Designing a small binder for the ribonuclease P protein

How does a small protein hold on to a surface crowded with positive charge? The target, the ribonuclease P protein component from Bacillota, presents helices rich in arginine and lysine beside a sheet bearing valines and aromatic rings. Water competes for the charged groups, while the nonpolar patches demand a close fit.

The target sequence: MRAETLQRNEEFQELYRHGRSYVGRCVVVYALARGAGGTRVGFTVGKKVGHAVERNRVRRRLREIYRLLYPELASGFDLVIVARGRAKAAPHGVLAGELKGLLRRAGVLAGEEKNA

The starting binder, of 93 residues: EDLEERLEELLEELAEVDRYGFNAAFDEEVVFRLEDRLDELEPNVNNEEQRRLLNRVSQVFFKIKLFLLAREHGFVFFSGPEDIFEEIEEDDD

Predicted starting complex, target first:
Amino acid sequence: MRAETLQRNEEFQELYRHGRSYVGRCVVVYALARGAGGTRVGFTVGKKVGHAVERNRVRRRLREIYRLLYPELASGFDLVIVARGRAKAAPHGVLAGELKGLLRRAGVLAGEEKNA
Amino acid sequence: EDLEERLEELLEELAEVDRYGFNAAFDEEVVFRLEDRLDELEPNVNNEEQRRLLNRVSQVFFKIKLFLLAREHGFVFFSGPEDIFEEIEEDDD
């Protein structure tokens, strides 16, 4: 079941006003510290990535990378992960490393503060 | 080429979009052209001032792009990896 359109607009407006973007070559992470509750994520793949097959493949790769990183994430964040056009040709290890690095910059990785 | 001036022009154009906020009549084609300009400039950054400007432009631009993507395609937030489901995207199927 999808979120209601009006409530989604209010949530996106809050994300727009208060969130921060962390920009990589292949991926962008948009993060808002909500302060409570489990961390949530949305994925989007822009048309510059390619046709539907290419976009679906990139989306699946990012979801799988995120799935494997999830145990390392702090709670209390709303995240949106955006694939840039360069993500289409990026090796899996490059995408994974970049996504993890952006999440670290956003302060979303649990246990990374010992050196931050 | 005057990369700092071009980046400042982009930032100024993006600031106008930000001024109108959520209700802006900013369409996807304009965002696409602005992204092309950003993609052309990004590889040419070679000093700290240019990098700082690029970072500011990128942050504002991708906030706007995220908003427009959400407006056109919607997002569904997941609470955890086991709750992952397909977002609505245009596809051939």
């Amino acid at each position: 079941m999808r979120a209601e359109t009006l409530q989604r607009n209010e949530e996106f407006q809050e994300l727009y006003r208060h969130g921060r973007s962390y920009v990589g070559r292949c991926v962008v992470v948009y993060a808002l510290a909500r302060g409570a509750g489990g961390t949530r994520v949305g994925f989007t793949v822009g048309k510059k990535v390619g046709h539907a097959v290419e976009r679906n493949r990139v989306r699946r790769r990012l979801r799988e990378i995120y799935r494997l990183l999830y145990p390392e994430l702090a709670s209390g964040f709303d995240l949106v992960i955006v694939a840039r056009g360069r993500a289409k040709a990026a090796p899996h290890g490059v995408l994974a490393g970049e996504l993890k690095g952006l999440l670290r910059r956003a302060g979303v990785l649990a246990g990374e503060e010992k050196n931050a | 080429e005057d990369l700092e001036e071009r980046l400042e022009e982009l930032l100024e154009e993006l600031a106008e979009v930000d001024r109108y906020g959520f209700n802006a009549a900013f369409d996807e084609e304009v965002v696409f052209r602005l992204e092309d300009r950003l993609d052309e400039l990004e590889p040419n950054v070679n000093n700290e001032e240019q990098r700082r400007l690029l970072n500011r432009v990128s942050q504002v631009f991708f906030k706007i792009k995220l908003f427009l993507l959400a407006r056109e395609h919607g997002f569904v937030f997941f609470s955890g990896p086991e709750d992952i489901f397909e977002e609505i995207e245009e596809d051939d199927d």

Every structure and binding verdict here comes from computation, not experiment. Numbered positions always belong to the binder, and names such as Y16 to the target. Each candidate is made from the best design so far, the incumbent, and its substitutions are kept only if it takes over.

The starting design has no reliably modelled placement, so no contacts can be assigned. The first candidate makes F to V at position 32, in helix 2, with F to I at position 77, S to V at position 79 and I to L at position 84, in the tail loop. Is this a predicted improvement in binding?

Result: No, a regression. The placement stays uncertain, leaving no contacts to explain why.

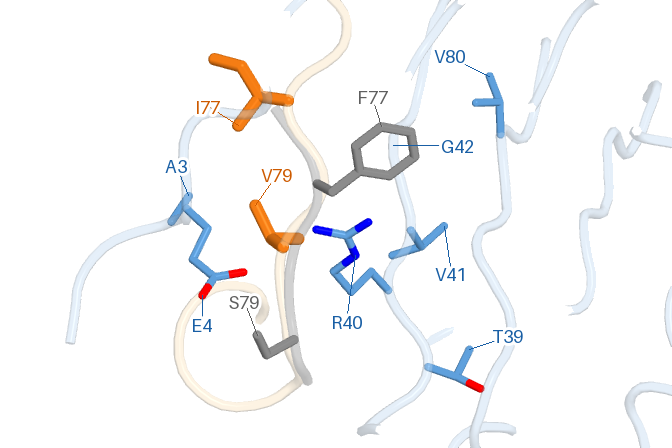
F to I at position 77 and S to V at position 79 near target V41 and V80, with old side chains gray, new ones orange and target residues blue. Dashes in these pictures mark polar contacts in a single prediction; only those that persist from model to model count as bonds in the text.

Take L to V at position 66, in helix 3, and P to L at position 81, in the tail, neither with known contacts. What verdict describes the predicted effect on binding?

Result: Improvement. This becomes the incumbent, and a credible complex appears. The valine rests on Y30 and V80 of the target's sheet, and the leucine on Y66, R67 and Y70 of a helix. Covering two separate patches plausibly fixes the orientation, though neither substitution is tested alone.

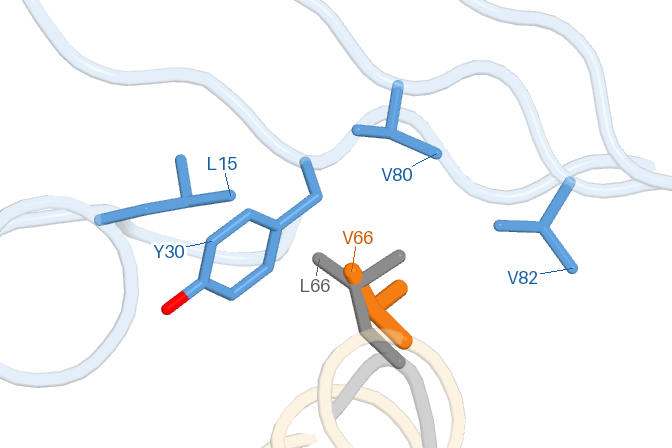
L to V at position 66, with target L15, Y30, V80 and V82.

Now consider L to W at position 54, in helix 3, and G to S at position 80, in the tail. The leucine has no lasting contact, and the glycine grazes Y70. Do they impair predicted binding?

Result: Yes, it is impaired. The placement becomes uncertain. The tail may need a backbone shape that glycine adopts easily, but either substitution could be responsible.

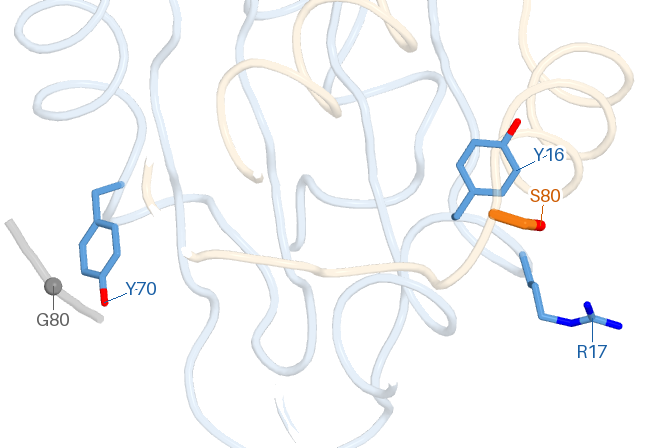
G to S at position 80, overlaid on the earlier pose, with target Y16, R17 and Y70.

Next come D to L at position 39, in helix 2, and F to Y at position 67, in helix 3. The aspartate forms salt bridges with K48 and R84; the phenylalanine lies against F12 and Y16. Is predicted affinity enhanced?

Result: No, greatly diminished. No dependable complex remains. Leucine cannot pair with two positive charges, a likely cost, while tyrosine at least preserves the ring.

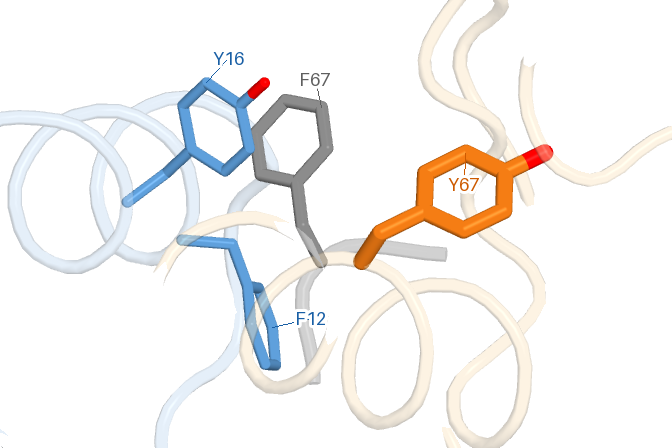
F to Y at position 67, with target F12 and Y16.

Suppose we make E to Q at position 35, I to K at position 84 and D to A at position 92. The first, in helix 2, touches K48; in the tail, the isoleucine meets V41 and R63 and the aspartate pairs with R55. Could you say whether this is favourable for predicted binding?

Result: No, strongly unfavourable. The model cannot place the binder. Removing two acids and adding a lysine plausibly works against so positive a surface.

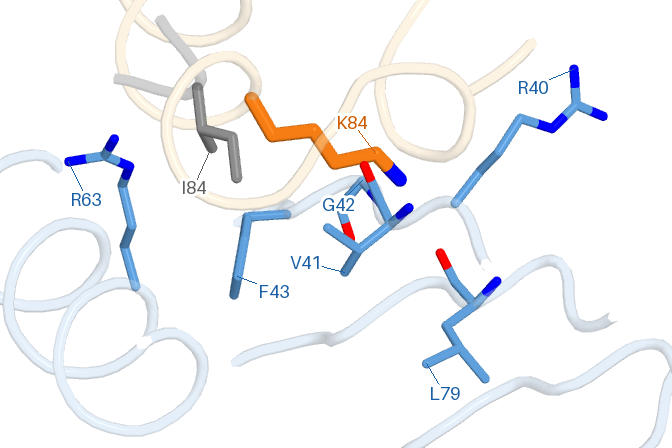
I to K at position 84, overlaid on the earlier pose, with target V41, F43 and R63.

Another candidate combines G to R at position 21, D to Q at position 36, F to Y at position 62 and V to S at position 66. In order, the old residues brush Y16 from helix 1, pair with K48, cover V23, V28 and R84, and cover Y30 and V80. Would you expect the modelled hold to loosen?

Result: Yes, it loosens greatly. The placement is lost. Hydroxyls facing a largely nonpolar sheet could be costly, as could the more positive charge.

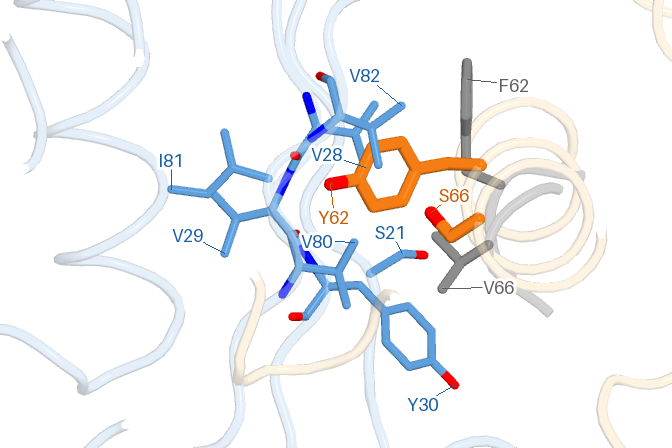
F to Y at position 62 and V to S at position 66, overlaid on the earlier pose, with target V28, Y30 and V80.

Try F to S at position 32 and P to A at position 43, both in helix 2, with F to Y at position 67. Position 32 leans on K48, position 43 is free, and position 67 meets F12 and Y16. Does predicted binding improve?

Result: Yes, an improvement. In this new incumbent the binder shifts, position 32 leaves K48, and the tyrosine keeps both aromatic partners. Positions 75 and 77 reach L6, and position 77 gains a backbone hydrogen bond to E4, although position 22 leaves Q13. Credit is unresolved, but tyrosine's acceptance here points to the lost aspartate as the earlier problem.

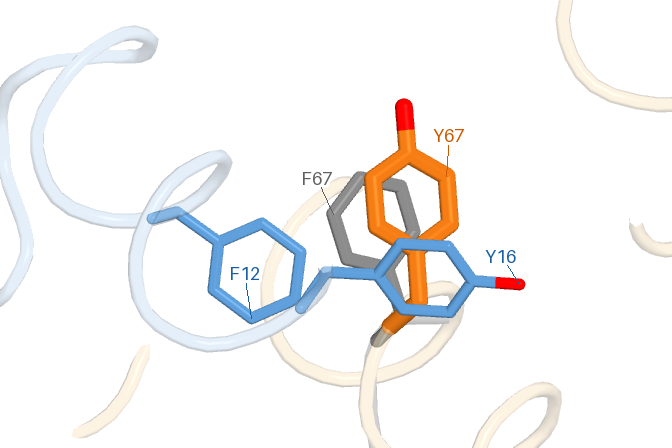
F to Y at position 67, beside target F12 and Y16.

Now take F to M at position 62, Y to F at position 67, V to I at position 76 and E to P at position 89. The rings cover V23, V28 and R84, and F12 and Y16, respectively; the valine touches A3, and the glutamate nothing steadily. What is predicted for binding?

Result: Decline. It is steep, and no trustworthy placement survives. Phenylalanine has served at position 67 before, so suspicion falls more on losing the ring at position 62 or constraining the tail with proline.

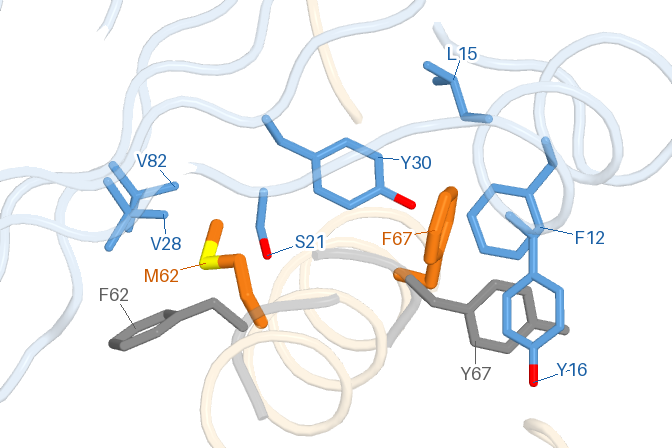
F to M at position 62 and Y to F at position 67, with target F12, Y16, V28 and Y30.

Consider F to A at position 22, where the ring rests on Y16, and F to H at position 78, which touches A3 and R63 and forms a backbone hydrogen bond with V41. Is predicted binding impaired?

Result: Yes, severely. The binder sits differently, and neither new residue keeps a steady contact. Removing nonpolar surface at two distant points probably undoes the original arrangement.

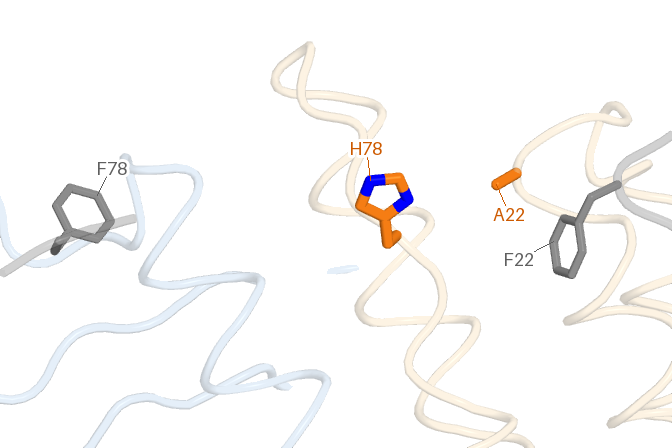
F to H at position 78 and F to A at position 22, with the old binder overlaid on the new pose and no target residue near enough to draw.

Next are F to R at position 75, F to N at position 77 and F to I at position 78. These tail residues make backbone hydrogen bonds to L6, E4 and V41, respectively, and the first two both cover L6 and V80. Is computed affinity enhanced?

Result: No, sharply diminished. The complex becomes uncertain. Although backbone bonds need no particular side chain, the neighbouring rings probably hold them in place, and arginine and asparagine are poor replacements against nonpolar surface.

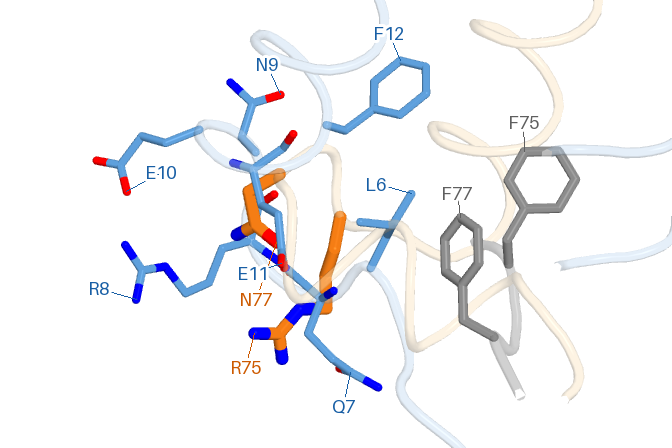
F to N at position 77 and F to R at position 75, overlaid on the earlier pose, with target L6, R8 and F12.

What of F to L at position 62, over V23, V28 and R84, together with Y to W at position 67, against F12 and Y16? Is the predicted change in binding favourable?

Result: No, very unfavourable. No convincing placement emerges. Both residues remain hydrophobic, which suggests that shape matters: leucine may underfill one site, or tryptophan crowd the other.

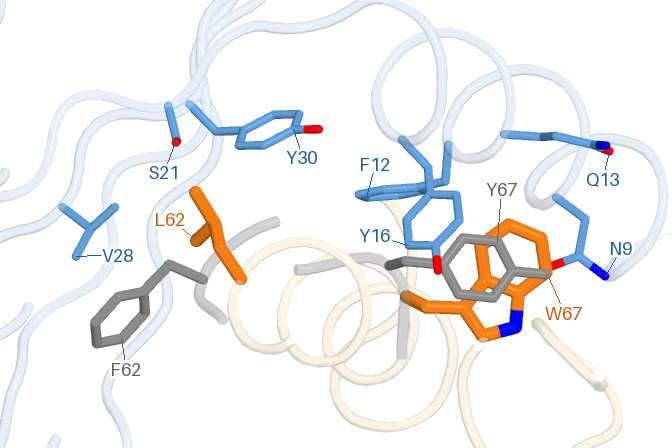
F to L at position 62 and Y to W at position 67, with target F12, Y16, V28 and Y30.

Take F to W at position 22, which contacts Y16, and L to K at position 38, a helix 2 residue without a regular target partner. Should the modelled hold loosen?

Result: Yes, it loosens considerably. The binder has no settled position. The larger ring may fit poorly, or lysine may disturb the binder's own fold.

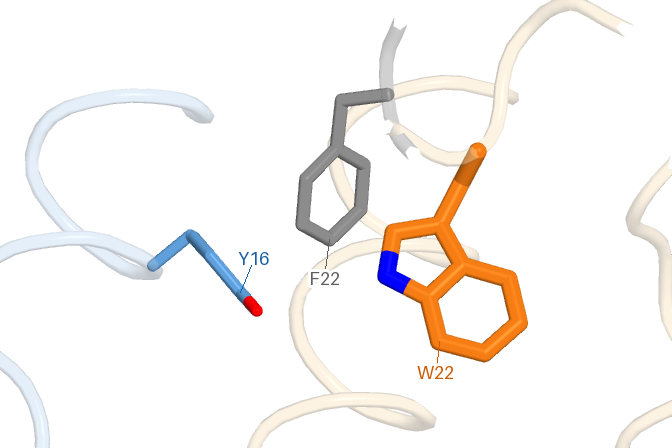
F to W at position 22, overlaid on the earlier pose, with target Y16.

Now make E to D at position 35, which touches K48, and D to S at position 83, which touches M1 and R2 and hydrogen bonds to the latter's backbone. Is an improvement in binding predicted?

Result: No, a regression. The new aspartate gains a salt bridge to K48, and position 87 gains one to R59. But the serine loses hold, the binder shifts, and position 77 gives up E4's backbone, L6 and G42. The added charge pairs apparently cannot repay those losses.

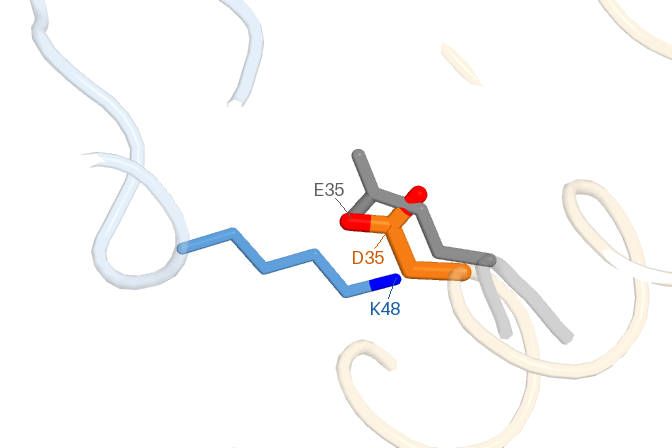
E to D at position 35, with target K48.

Consider G to I at position 21, currently without a steady partner, and F to I at position 78, which meets A3 and R63 and bonds to the V41 backbone. Which word sums up the predicted effect on binding?

Result: Improvement. The candidate takes over. Position 21 now rests on Y16, as does position 64, while position 78 keeps only its backbone bond and position 39 loses its K48 bridge. Fuller burial of Y16 may explain the gain. The ring at position 78 proves dispensable here, and isoleucine, a good strand former, plausibly suits that backbone pairing.

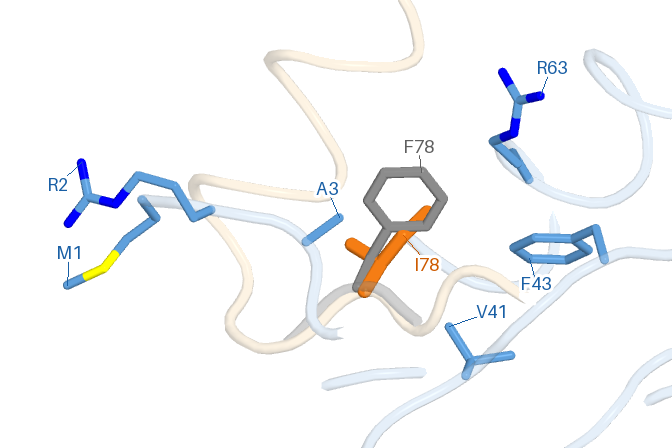
F to I at position 78, with target A3, V41, F43 and R63.

Try I to L at position 84, now lying against Y66 and R67, and F to D at position 85, which only skims R67. Does this pair impair predicted binding?

Result: No, it improves binding, giving a new incumbent. Leucine extends the packing to F43, aspartate forms a salt bridge with R67, and position 75 reaches F12. An acid seems more useful beside this arginine than a scarcely engaged ring, though the leucine may contribute too.

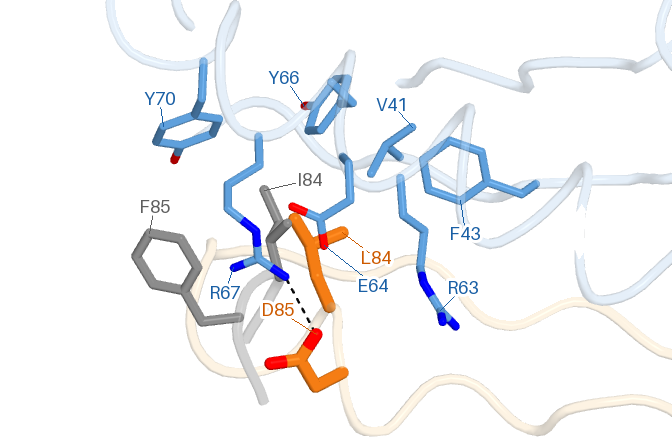
I to L at position 84 and F to D at position 85, with target F43, Y66 and R67.

Next come Y to E at position 67, L to M at position 84, E to G at position 90 and D to E at position 93. The tyrosine covers F12, Q13 and Y16, and the leucine F43, Y66 and R67. Both acids pair with R55, and the glutamate also with R59. Is predicted affinity enhanced?

Result: No, much diminished. Positions 90 and 93 disengage, and methionine trades R67 for R63. Glutamate at position 67 still meets F12 and Y16, but a charge probably suits those rings badly. Acids appear to help only where they reach a positive partner.

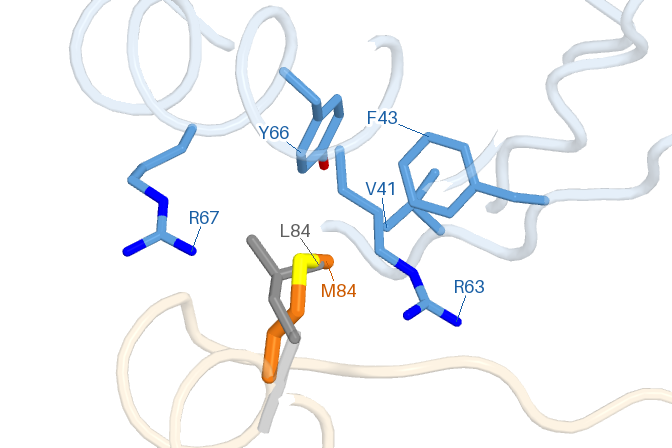
L to M at position 84, with target F43, R63, Y66 and R67.

Take L to W at position 54, K to Y at position 65, E to Q at position 72 and H to G at position 73, in and just beyond helix 3. None currently holds a steady contact. Would you call this favourable for predicted binding?

Result: Yes, favourable, and the candidate becomes the incumbent. Tryptophan lies on V23 and R84, tyrosine grazes T44, G46 and V82, glycine brushes R8, and glutamine stays free. Position 39 regains K48 and position 69 meets T44, while position 75 leaves F12 and G42. The broad indole may help by covering valine and arginine together, and its acceptance casts the earlier suspicion toward serine at position 80.

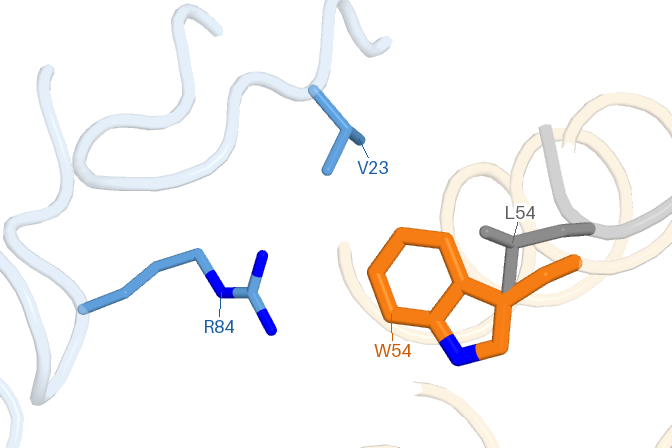
L to W at position 54, with target V23 and R84.

This last incumbent is the best design, with a confidently modelled interface and far better predicted binding than the start: EDLEERLEELLEELAEVDRYIFNAAFDEEVVSRLEDRLDELEANVNNEEQRRLWNRVSQVFFKIYVYLLARQGGFVFISGLEDLDEEIEEDDD

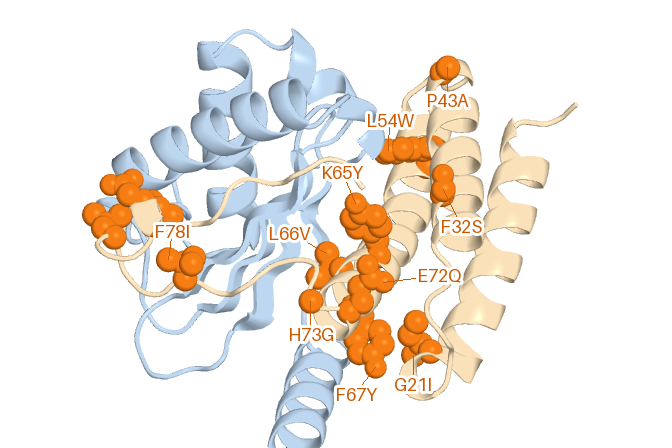
The final complex, with the target pale blue, the binder pale orange and side chains that differ from the start as orange spheres.

What, then, does this target want? The predictions favour a nonpolar centre on helix 3: phenylalanine at position 62 and valine at position 66 over the sheet, tryptophan at position 54 beside them, and tyrosine or phenylalanine at position 67 against F12 and Y16. Isoleucine and phenylalanine at positions 21 and 22 further cover Y16. In the tail, they favour rings at positions 75 and 77, a backbone bond from position 78 to V41, and leucines at positions 81 and 84 against the helix bearing R67.

Around that centre they favour acids, at positions 36 and 39 for K48 and R84, and at positions 87, 89 and 90 for R55, R59, R60 and R63. They disfavour removing paired acids, putting polar groups on the nonpolar patches, and resizing the rings at positions 22, 62 and 67. Since substitutions always come in groups, each preference remains an inference.